Mutating a nanobody against a GIY-YIG nuclease family protein

Target, a GIY-YIG nuclease family protein: MAFYLVRARPRRELVAELSHRLEQGEFHQLRPFGHALTHSLQEARWDSAAREAVWEEEDYCTPPLAQERAAVLDRYFENLRVERVREGEGWQQIASLPSLWEPATNPDGEGARP

Starting nanobody, numbered sequentially along the chain: QVQLQESGGGLVQAGGSLRLSCTVSGRISSIKSMGWFRQAAGKGREFVAAMGVRSGSTYHTDSVKGRFTISKDSAKNTMYLQMNSLKPEDTAVYYCAHGIIGFPEDGEWIASNWGQGTQVTVSS

Computed backbone of the complex, before any changes:
């Protein structure tokens, strides 16, 4: 199974709706990708320099992410692009970035990388 | 469904202190972040402070840094805003909110849900 590092610009007028739908578990019912997509979006990071959300996504379809985009991602994100990675390598590359969903996007962190 | 109830607002002299409370009820296990916004008369709603519920990480806007402290008491499902060294420009209706997503590099903060607000008035 292939893994991708995904970068996309969130549609800010809709990001609160996405947050709410994730909290409600709404995507769990989307087979086969719903649980993987939910996990990836819940752990998504914010790259402030690029102004992009970033996450690692497990691919469940052909072409890559086609079903995820049609069902969820294209509503909430623009300019989505992917880079093929090995499992976990995407998460390692973005481990220092703050969470998209928590205030730890605060640049005040001592010793934290941007 | 999550309900937010603010309390603790009032009239205070400049230099004084006040503690706001926000009690959370309903489906609270799904909340990832909480915080405070304020709205002065004739102005837009502005972000004050936020915290990640799981991480405990906090962010305070520059105008309140060092004076205001956001905190929580998980046993009581209550979030607080301790406001010290109050100034007349802090006069506003203060709103508790949850589902806060911040884009501080652009000065943009978004919330999913809001309380009713509590008035804080700081007299000179």

All structures and effects described here were computed from a model of the interface, and none was measured.

In the first step, S33I/S55F/F103E sharply decreased predicted affinity, leaving no reliable pose. In the starting template, Ser33 of CDR1 lay against target Pro103, Ser55 of CDR2 hydrogen-bonded to target Glu102, and Phe103 of CDR3 rested among target Pro10, Arg12, Trp46 and Leu100. Burying a carboxylate in that largely nonpolar site was probably costly, although either serine replacement could have contributed.

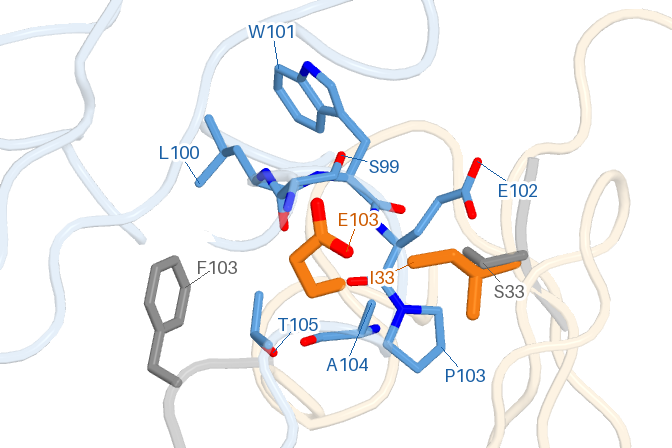
F103E and S33I near target Leu100, Trp101 and Pro103, with the variant laid onto the earlier pose, old side chains in gray, new ones in orange and target residues in blue. Throughout, dashed lines are the polar contacts of just the one model drawn; the discussion ignores those that don't recur across predictions.

G52P/I101T/F103L also came out far behind in the prediction, with no dependable placement. The template's Ile101 had packed against target Val15 and Trp101, and threonine would bring a hydroxyl to that hydrophobic patch. Leucine lacks the flat ring of Phe103, while proline could strain CDR2 where Gly52 skirted target Glu102 and Pro103.

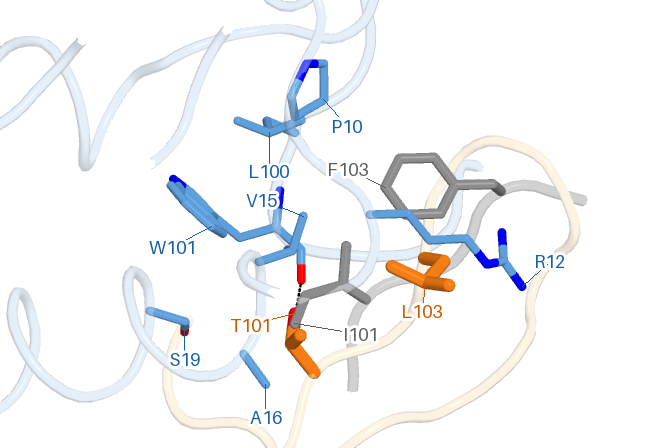
I101T and F103L with target Arg12, Val15, Leu100 and Trp101.

I101Y/P104F was predicted to impair binding severely, and the pose became uncertain. Tyrosine may have been too large for the space beside target Val15 and Trp101. The nanobody's Pro104 had made no consistent contact, but it may have helped shape CDR3.

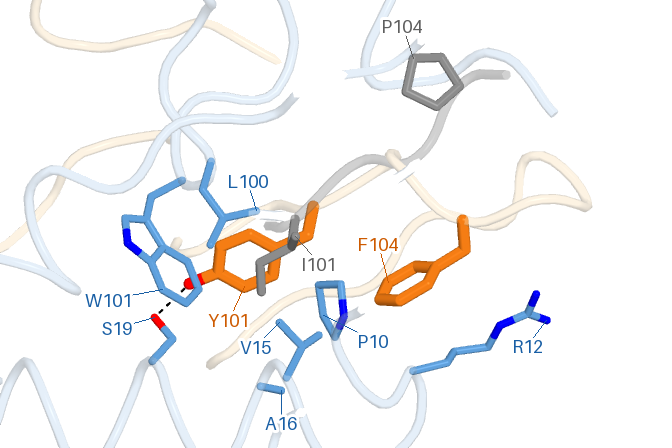
I101Y and P104F with target Val15, Leu100 and Trp101.

With G102N/F103M/P104T, predicted affinity again fell steeply and no convincing complex emerged. Of these nanobody residues, only Phe103 had touched the target consistently. Exchanging its ring for a flexible chain, along with the flanking glycine and proline, plausibly altered both the packing and the turn that presented it.

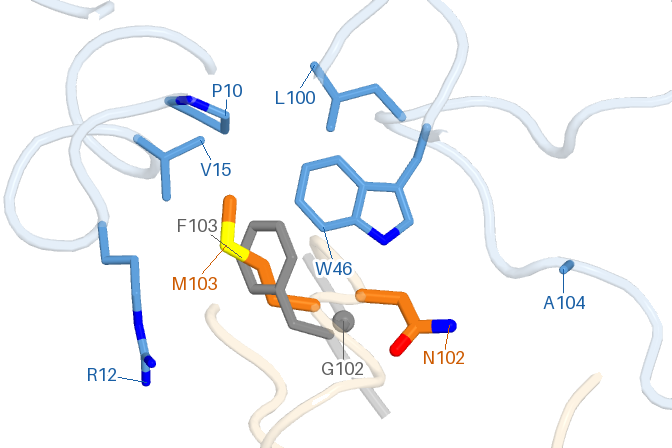
F103M and G102N with target Pro10, Arg12, Trp46 and Leu100.

I31L/V53L/R54K increased predicted affinity and became the template. Leu31 grazed target Glu23 as isoleucine had, and Leu53 came just within reach of target Glu102. The salt bridge from Arg54 to that glutamate gave way to a hydrogen bond from the Lys54 backbone. Elsewhere, nanobody Thr58 formed a backbone-to-backbone hydrogen bond with target Asn106, and Lys65 bonded to the backbone of target Pro107. The gain may have reflected better seating along this target loop, though no single mutation could be credited.

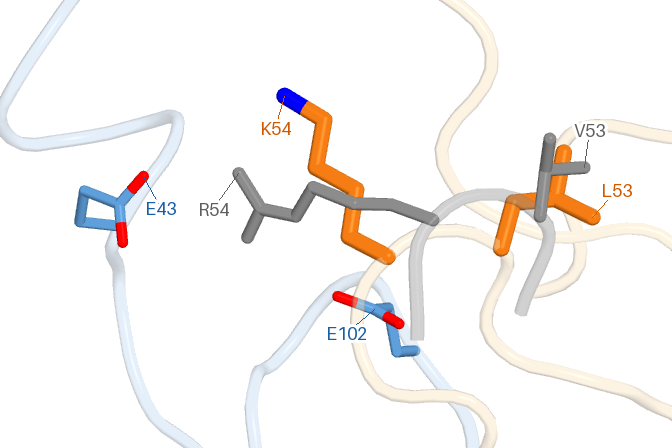
R54K and V53L with target Glu43 and Glu102.

S57K/F103W was predicted to diminish binding greatly. Lys57 lost the hydrogen bond and packing that serine had made with target Thr105. Trp103 kept target Arg12 and Trp46 and reached Val15, but the nanobody shifted, and its Ser30 and Lys32 left target Glu23 and Gln42, respectively. The larger ring may have been accommodated at the expense of CDR1.

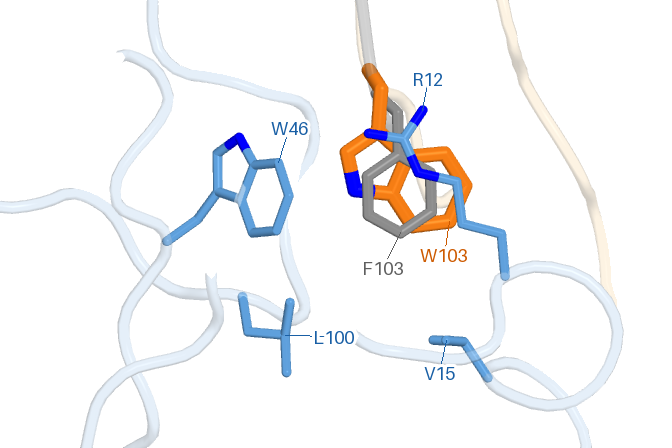
F103W with target Arg12, Val15, Trp46 and Leu100.

K32N/E105S fell far behind the template in the prediction and adopted a different pose. Lys32 had lain against target Gln42 and Trp101 and hydrogen-bonded to the Gln42 backbone, whereas Asn32 bonded to target Ser19. Ser105 lost the glutamate's hydrogen bond and packing with target Trp46. Both shorter side chains probably lacked the reach to hold the original arrangement.

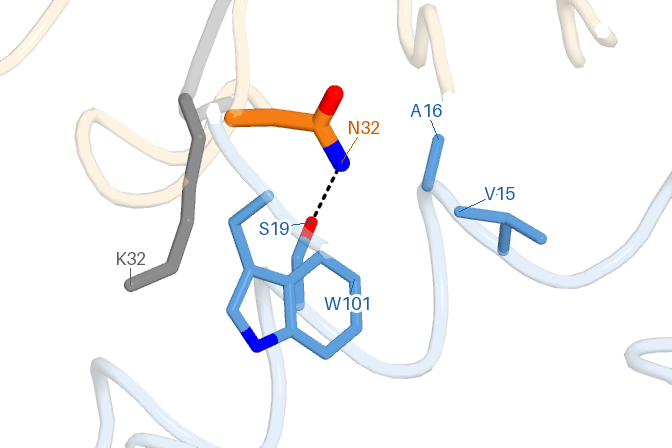
K32N with target Ser19 and Trp101, the old nanobody laid onto the new pose.

S30D/F103L brought a large decrease in predicted affinity, with no trustworthy pose. Ser30 had sat against target Glu23, where an aspartate risks charge repulsion. Leucine again removed the nanobody's ring from beside target Arg12 and Trp46.

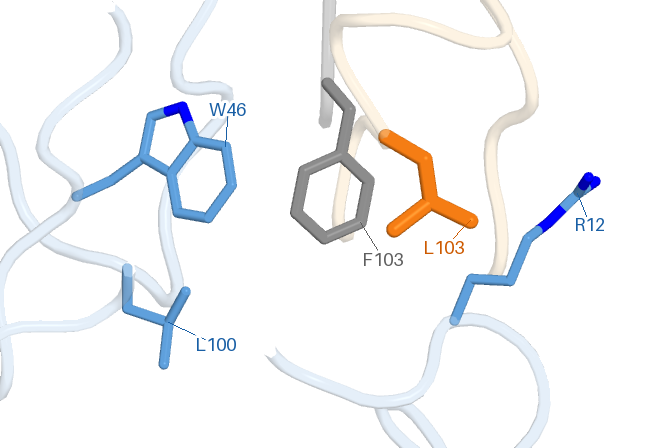
F103L with target Arg12, Trp46 and Leu100.

M51L/Y59N was predicted to impair binding. Nanobody residue 51 remained at the fringe of target Pro103, but Asn59 only brushed target residues 103 to 105, whereas tyrosine had packed on Asn106. The Lys54 backbone bond to target Glu102 and some CDR1 packing also disappeared, suggesting that the tyrosine helped steady the wider interface.

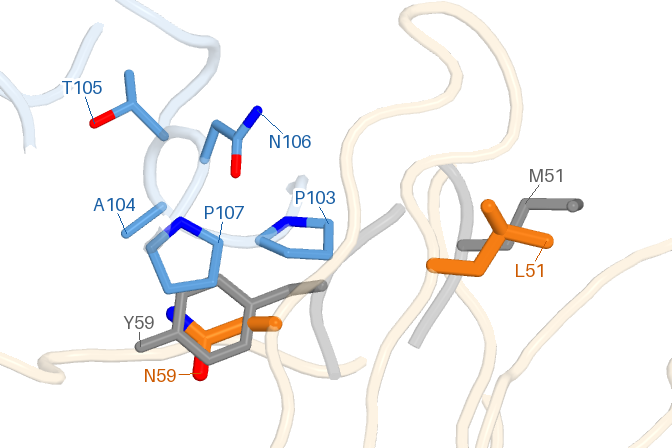
Y59N and M51L with the target loop from Pro103 to Pro107.

S57N/F103I/I110V greatly diminished predicted binding, and the nanobody could not be placed reliably. The template residues had engaged target Thr105 through Ser57 and target Arg12 through both Phe103 and Ile110. Thinning the packing around that arginine was a plausible cause, though the effect of Asn57 could not be separated.

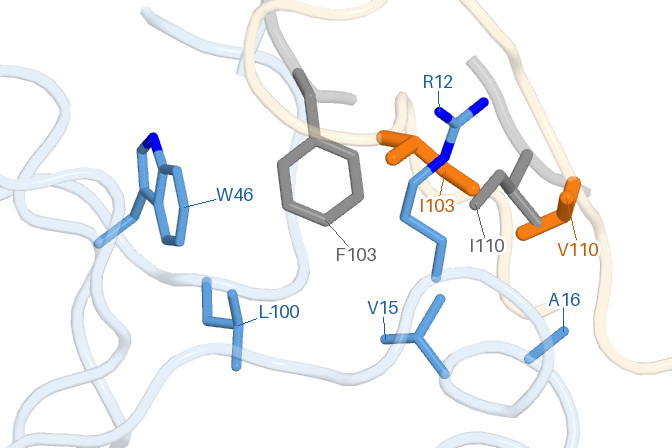
F103I and I110V with target Arg12, Val15 and Trp46.

Predicted affinity dropped markedly with G52S/F103Y/I110M. Ser52 gained a hydrogen bond to target Glu102, Tyr103 still lay against target Arg12 and Trp46, and Met110 still met Arg12. However, the pose shifted, and Lys32 exchanged target Gln42 for a salt bridge with Glu23. The local contacts did not explain so large a loss.

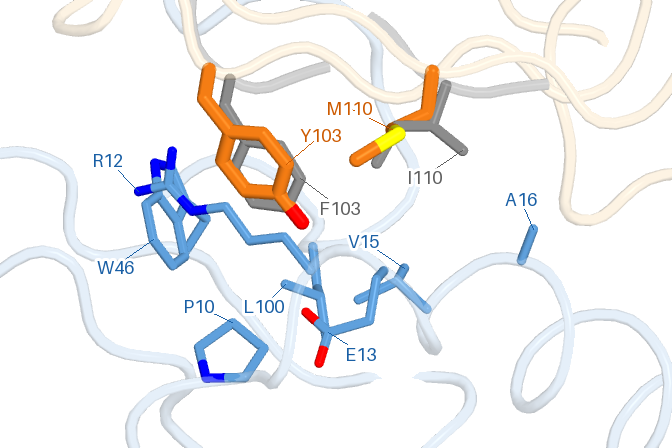
F103Y and I110M with target Arg12, Val15 and Trp46.

L53I/Y59S came out behind in the prediction. Ile53 lost leucine's marginal contact with target Glu102, and Ser59 no longer packed on target Asn106. The backbone bonds from nanobody residues 54 and 55 to Glu102 vanished too. As with asparagine, a small residue at position 59 may have left CDR2 poorly supported.

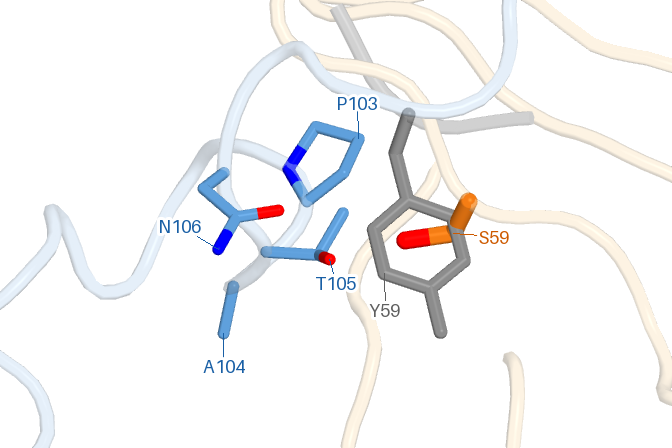
Y59S with target Pro103, Thr105 and Asn106.

A50Y/K54A/I110V decreased predicted affinity. Tyr50 did not retain alanine's packing on target Pro103, Ala54 lost the backbone bond to target Glu102, and Val110 only grazed target Arg12. Nanobody Ile101 and Ser112 gained contact with target Ala16, but Lys32 left target Gln42 and Trp101. The losses across the loops apparently outweighed that gain.

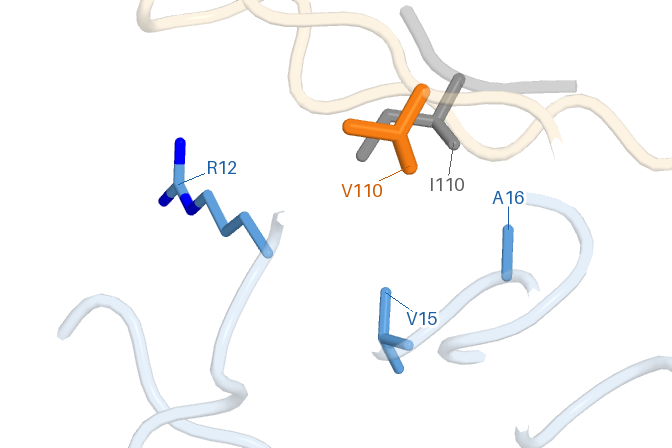
I110V with target Arg12, Val15 and Ala16.

K32R/F103W was predicted to impair binding strongly. Arg32 preserved the bond to the target Gln42 backbone and the packing on Trp101, though not the packing on Gln42, and Trp103 again reached target Val15. Meanwhile, CDR2 lost contacts with target Glu102 and Asn106. Added bulk may have disturbed the fit some distance from the mutations.

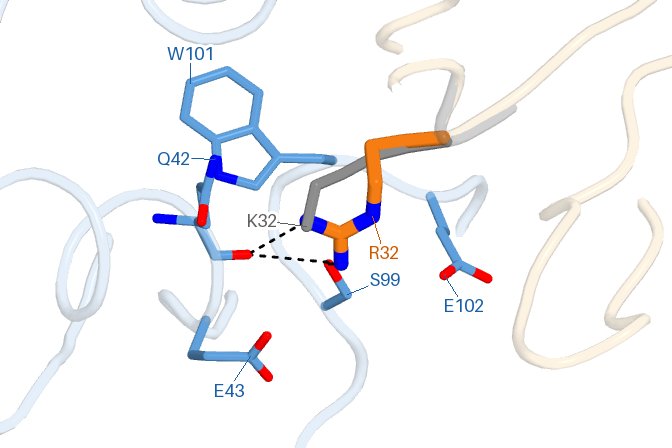
K32R with target Gln42, Glu43 and Trp101.

K54L/S55V came out far behind in the prediction. Both nanobody residues lost their hydrogen bonds to target Glu102, and Lys32 lost its hold on target Gln42 and Trp101. Valine cannot replace the serine hydroxyl, and a hydrophobic pair was probably a poor neighbor for the carboxylate.

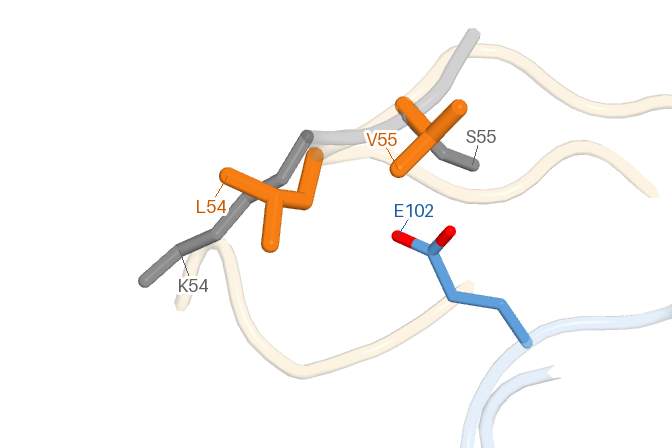
K54L and S55V with target Glu102.

S33G/S55E was predicted to diminish binding. Gly33 lost the hydrogen bond that serine had made to the backbone of target Trp101. Glu55 kept its backbone bond to target Glu102 and formed a salt bridge with target Arg45, but it also placed its negative charge close to Glu102. That repulsion, together with rearranged CDR1 contacts, may have outweighed the new ion pair.

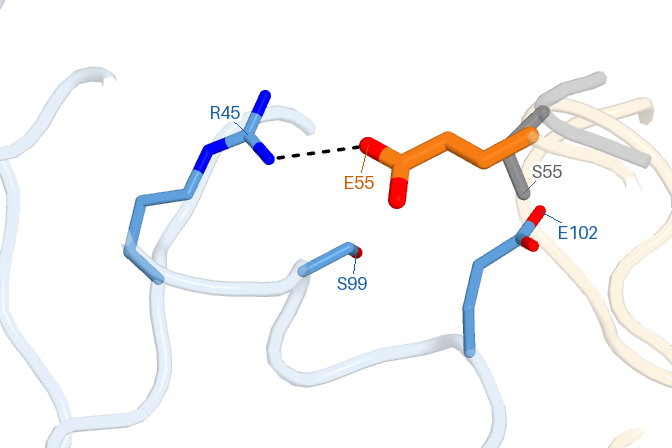
S55E with target Arg45, Ser99 and Glu102.

S30G/G52S/Y59F produced a steep decrease in predicted affinity. Gly30 gave up contact with target Glu23, and Phe59 packed on target Pro107 instead of Asn106. Ser52 again bonded to target Glu102, but Lys54 no longer did, and both Lys32 and Ser33 lost interactions with target Trp101. The added hydrogen bond seemingly could not offset these losses.

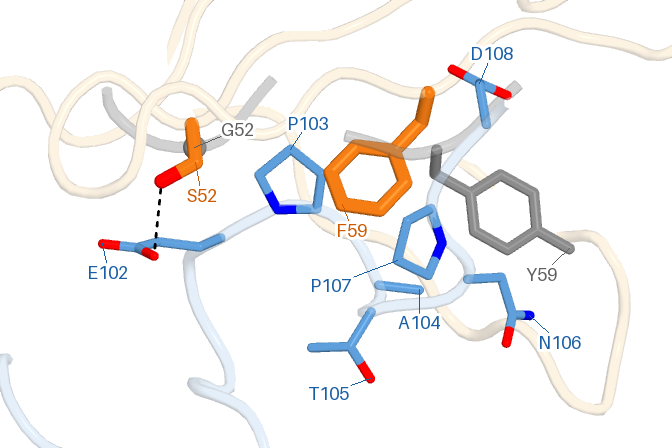
Y59F and G52S with target Glu102, Asn106 and Pro107.

K32N/S55N/E108D was predicted to impair binding heavily and gave no credible pose. These mutations replaced the nanobody's partners for target Gln42, Glu102 and Arg12, respectively. Aspartate retains the charge of Glu108, but its shorter chain may have been unable to maintain the salt bridge and packing with Arg12.

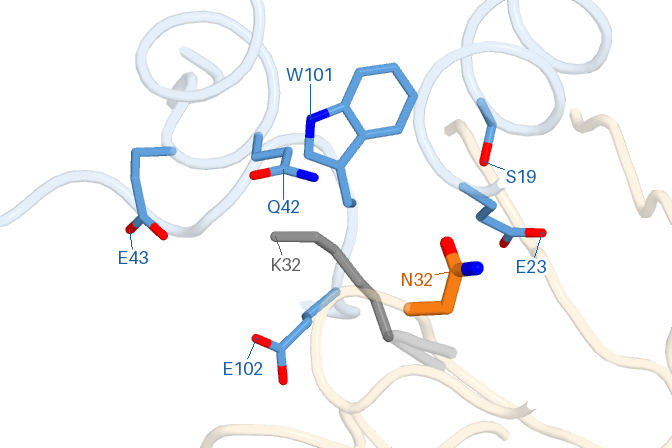
K32N near target Gln42 and Trp101, with the variant laid onto the earlier pose.

S57N/I101V was predicted to boost binding and became the template. Asn57 kept a hydrogen bond to target Thr105 and added one to the backbone of target Pro103. Val101 preserved the packing on target Val15 and Trp101, staying nonpolar and compact where threonine and tyrosine had not. The amide's extra bond was a plausible source of the gain, although neither mutation was tested alone. The earlier loss with S57N therefore probably arose from the mutations accompanying it.

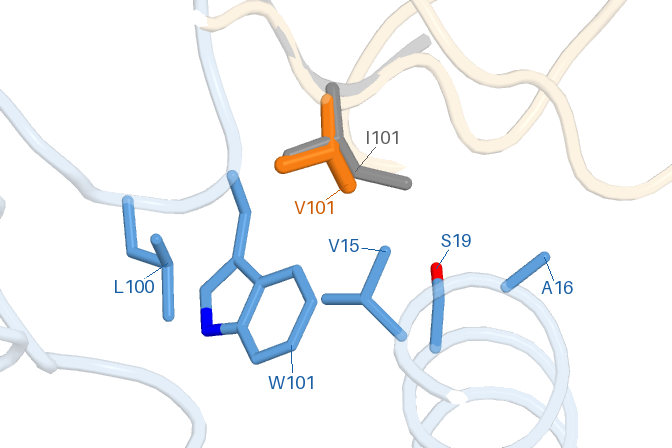
I101V with target Val15, Leu100 and Trp101.

The best design carried I31L/V53L/R54K/S57N/I101V. It had a confidently modelled interface and came out far ahead of the starting nanobody in the prediction.

Its sequence was: QVQLQESGGGLVQAGGSLRLSCTVSGRISSLKSMGWFRQAAGKGREFVAAMGLKSGNTYHTDSVKGRFTISKDSAKNTMYLQMNSLKPEDTAVYYCAHGIVGFPEDGEWIASNWGQGTQVTVSS

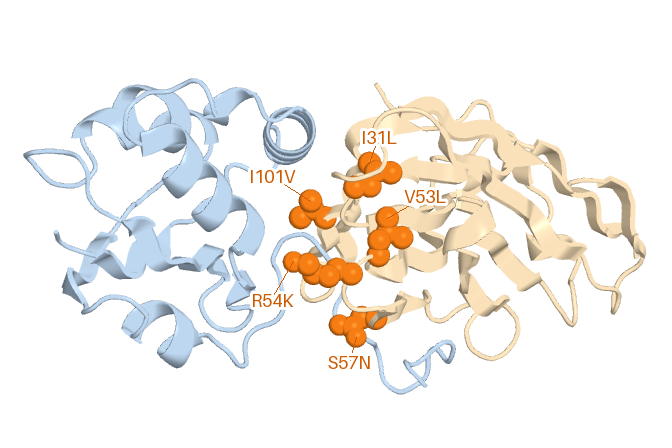
The final complex, with the target in pale blue, the nanobody in pale orange and the side chains that differ from the start as orange spheres.

In CDR3, the predictions favored phenylalanine at position 103, against target Pro10, Arg12 and Trp46. Every variant replacing it fell far behind, and only those with an aromatic replacement kept a definite pose, although all carried other mutations. A compact aliphatic residue at 101 suited target Val15 and Trp101, and Ile110 covered target Arg12 and Val15. Around these, nanobody Glu105 hydrogen-bonded to target Trp46, Asp106 paired with target Arg12 and Arg51, and Glu108 with Arg12.

In CDR2, the predictions favored hydrogen bonding along the target loop from Glu102 to Asn106, through the backbone of residues 53 to 55 and 58, the hydroxyl of Ser55 and the amide of Asn57. Ala50 and Tyr59 supplied packing on target Pro103 and Asn106, respectively. In CDR1, they favored serine at 30 beside target Glu23, lysine at 32 along target Gln42 and Trp101, and serine at 33 for the Trp101 backbone.

The predictions argued against hydrophobic residues at nanobody positions 54 and 55, acidic residues facing target Glu23 or Glu102, small residues at 59, and extra bulk at 101 or 103. They favored modest substitutions that kept all three loops engaged over new contacts that came with losses elsewhere.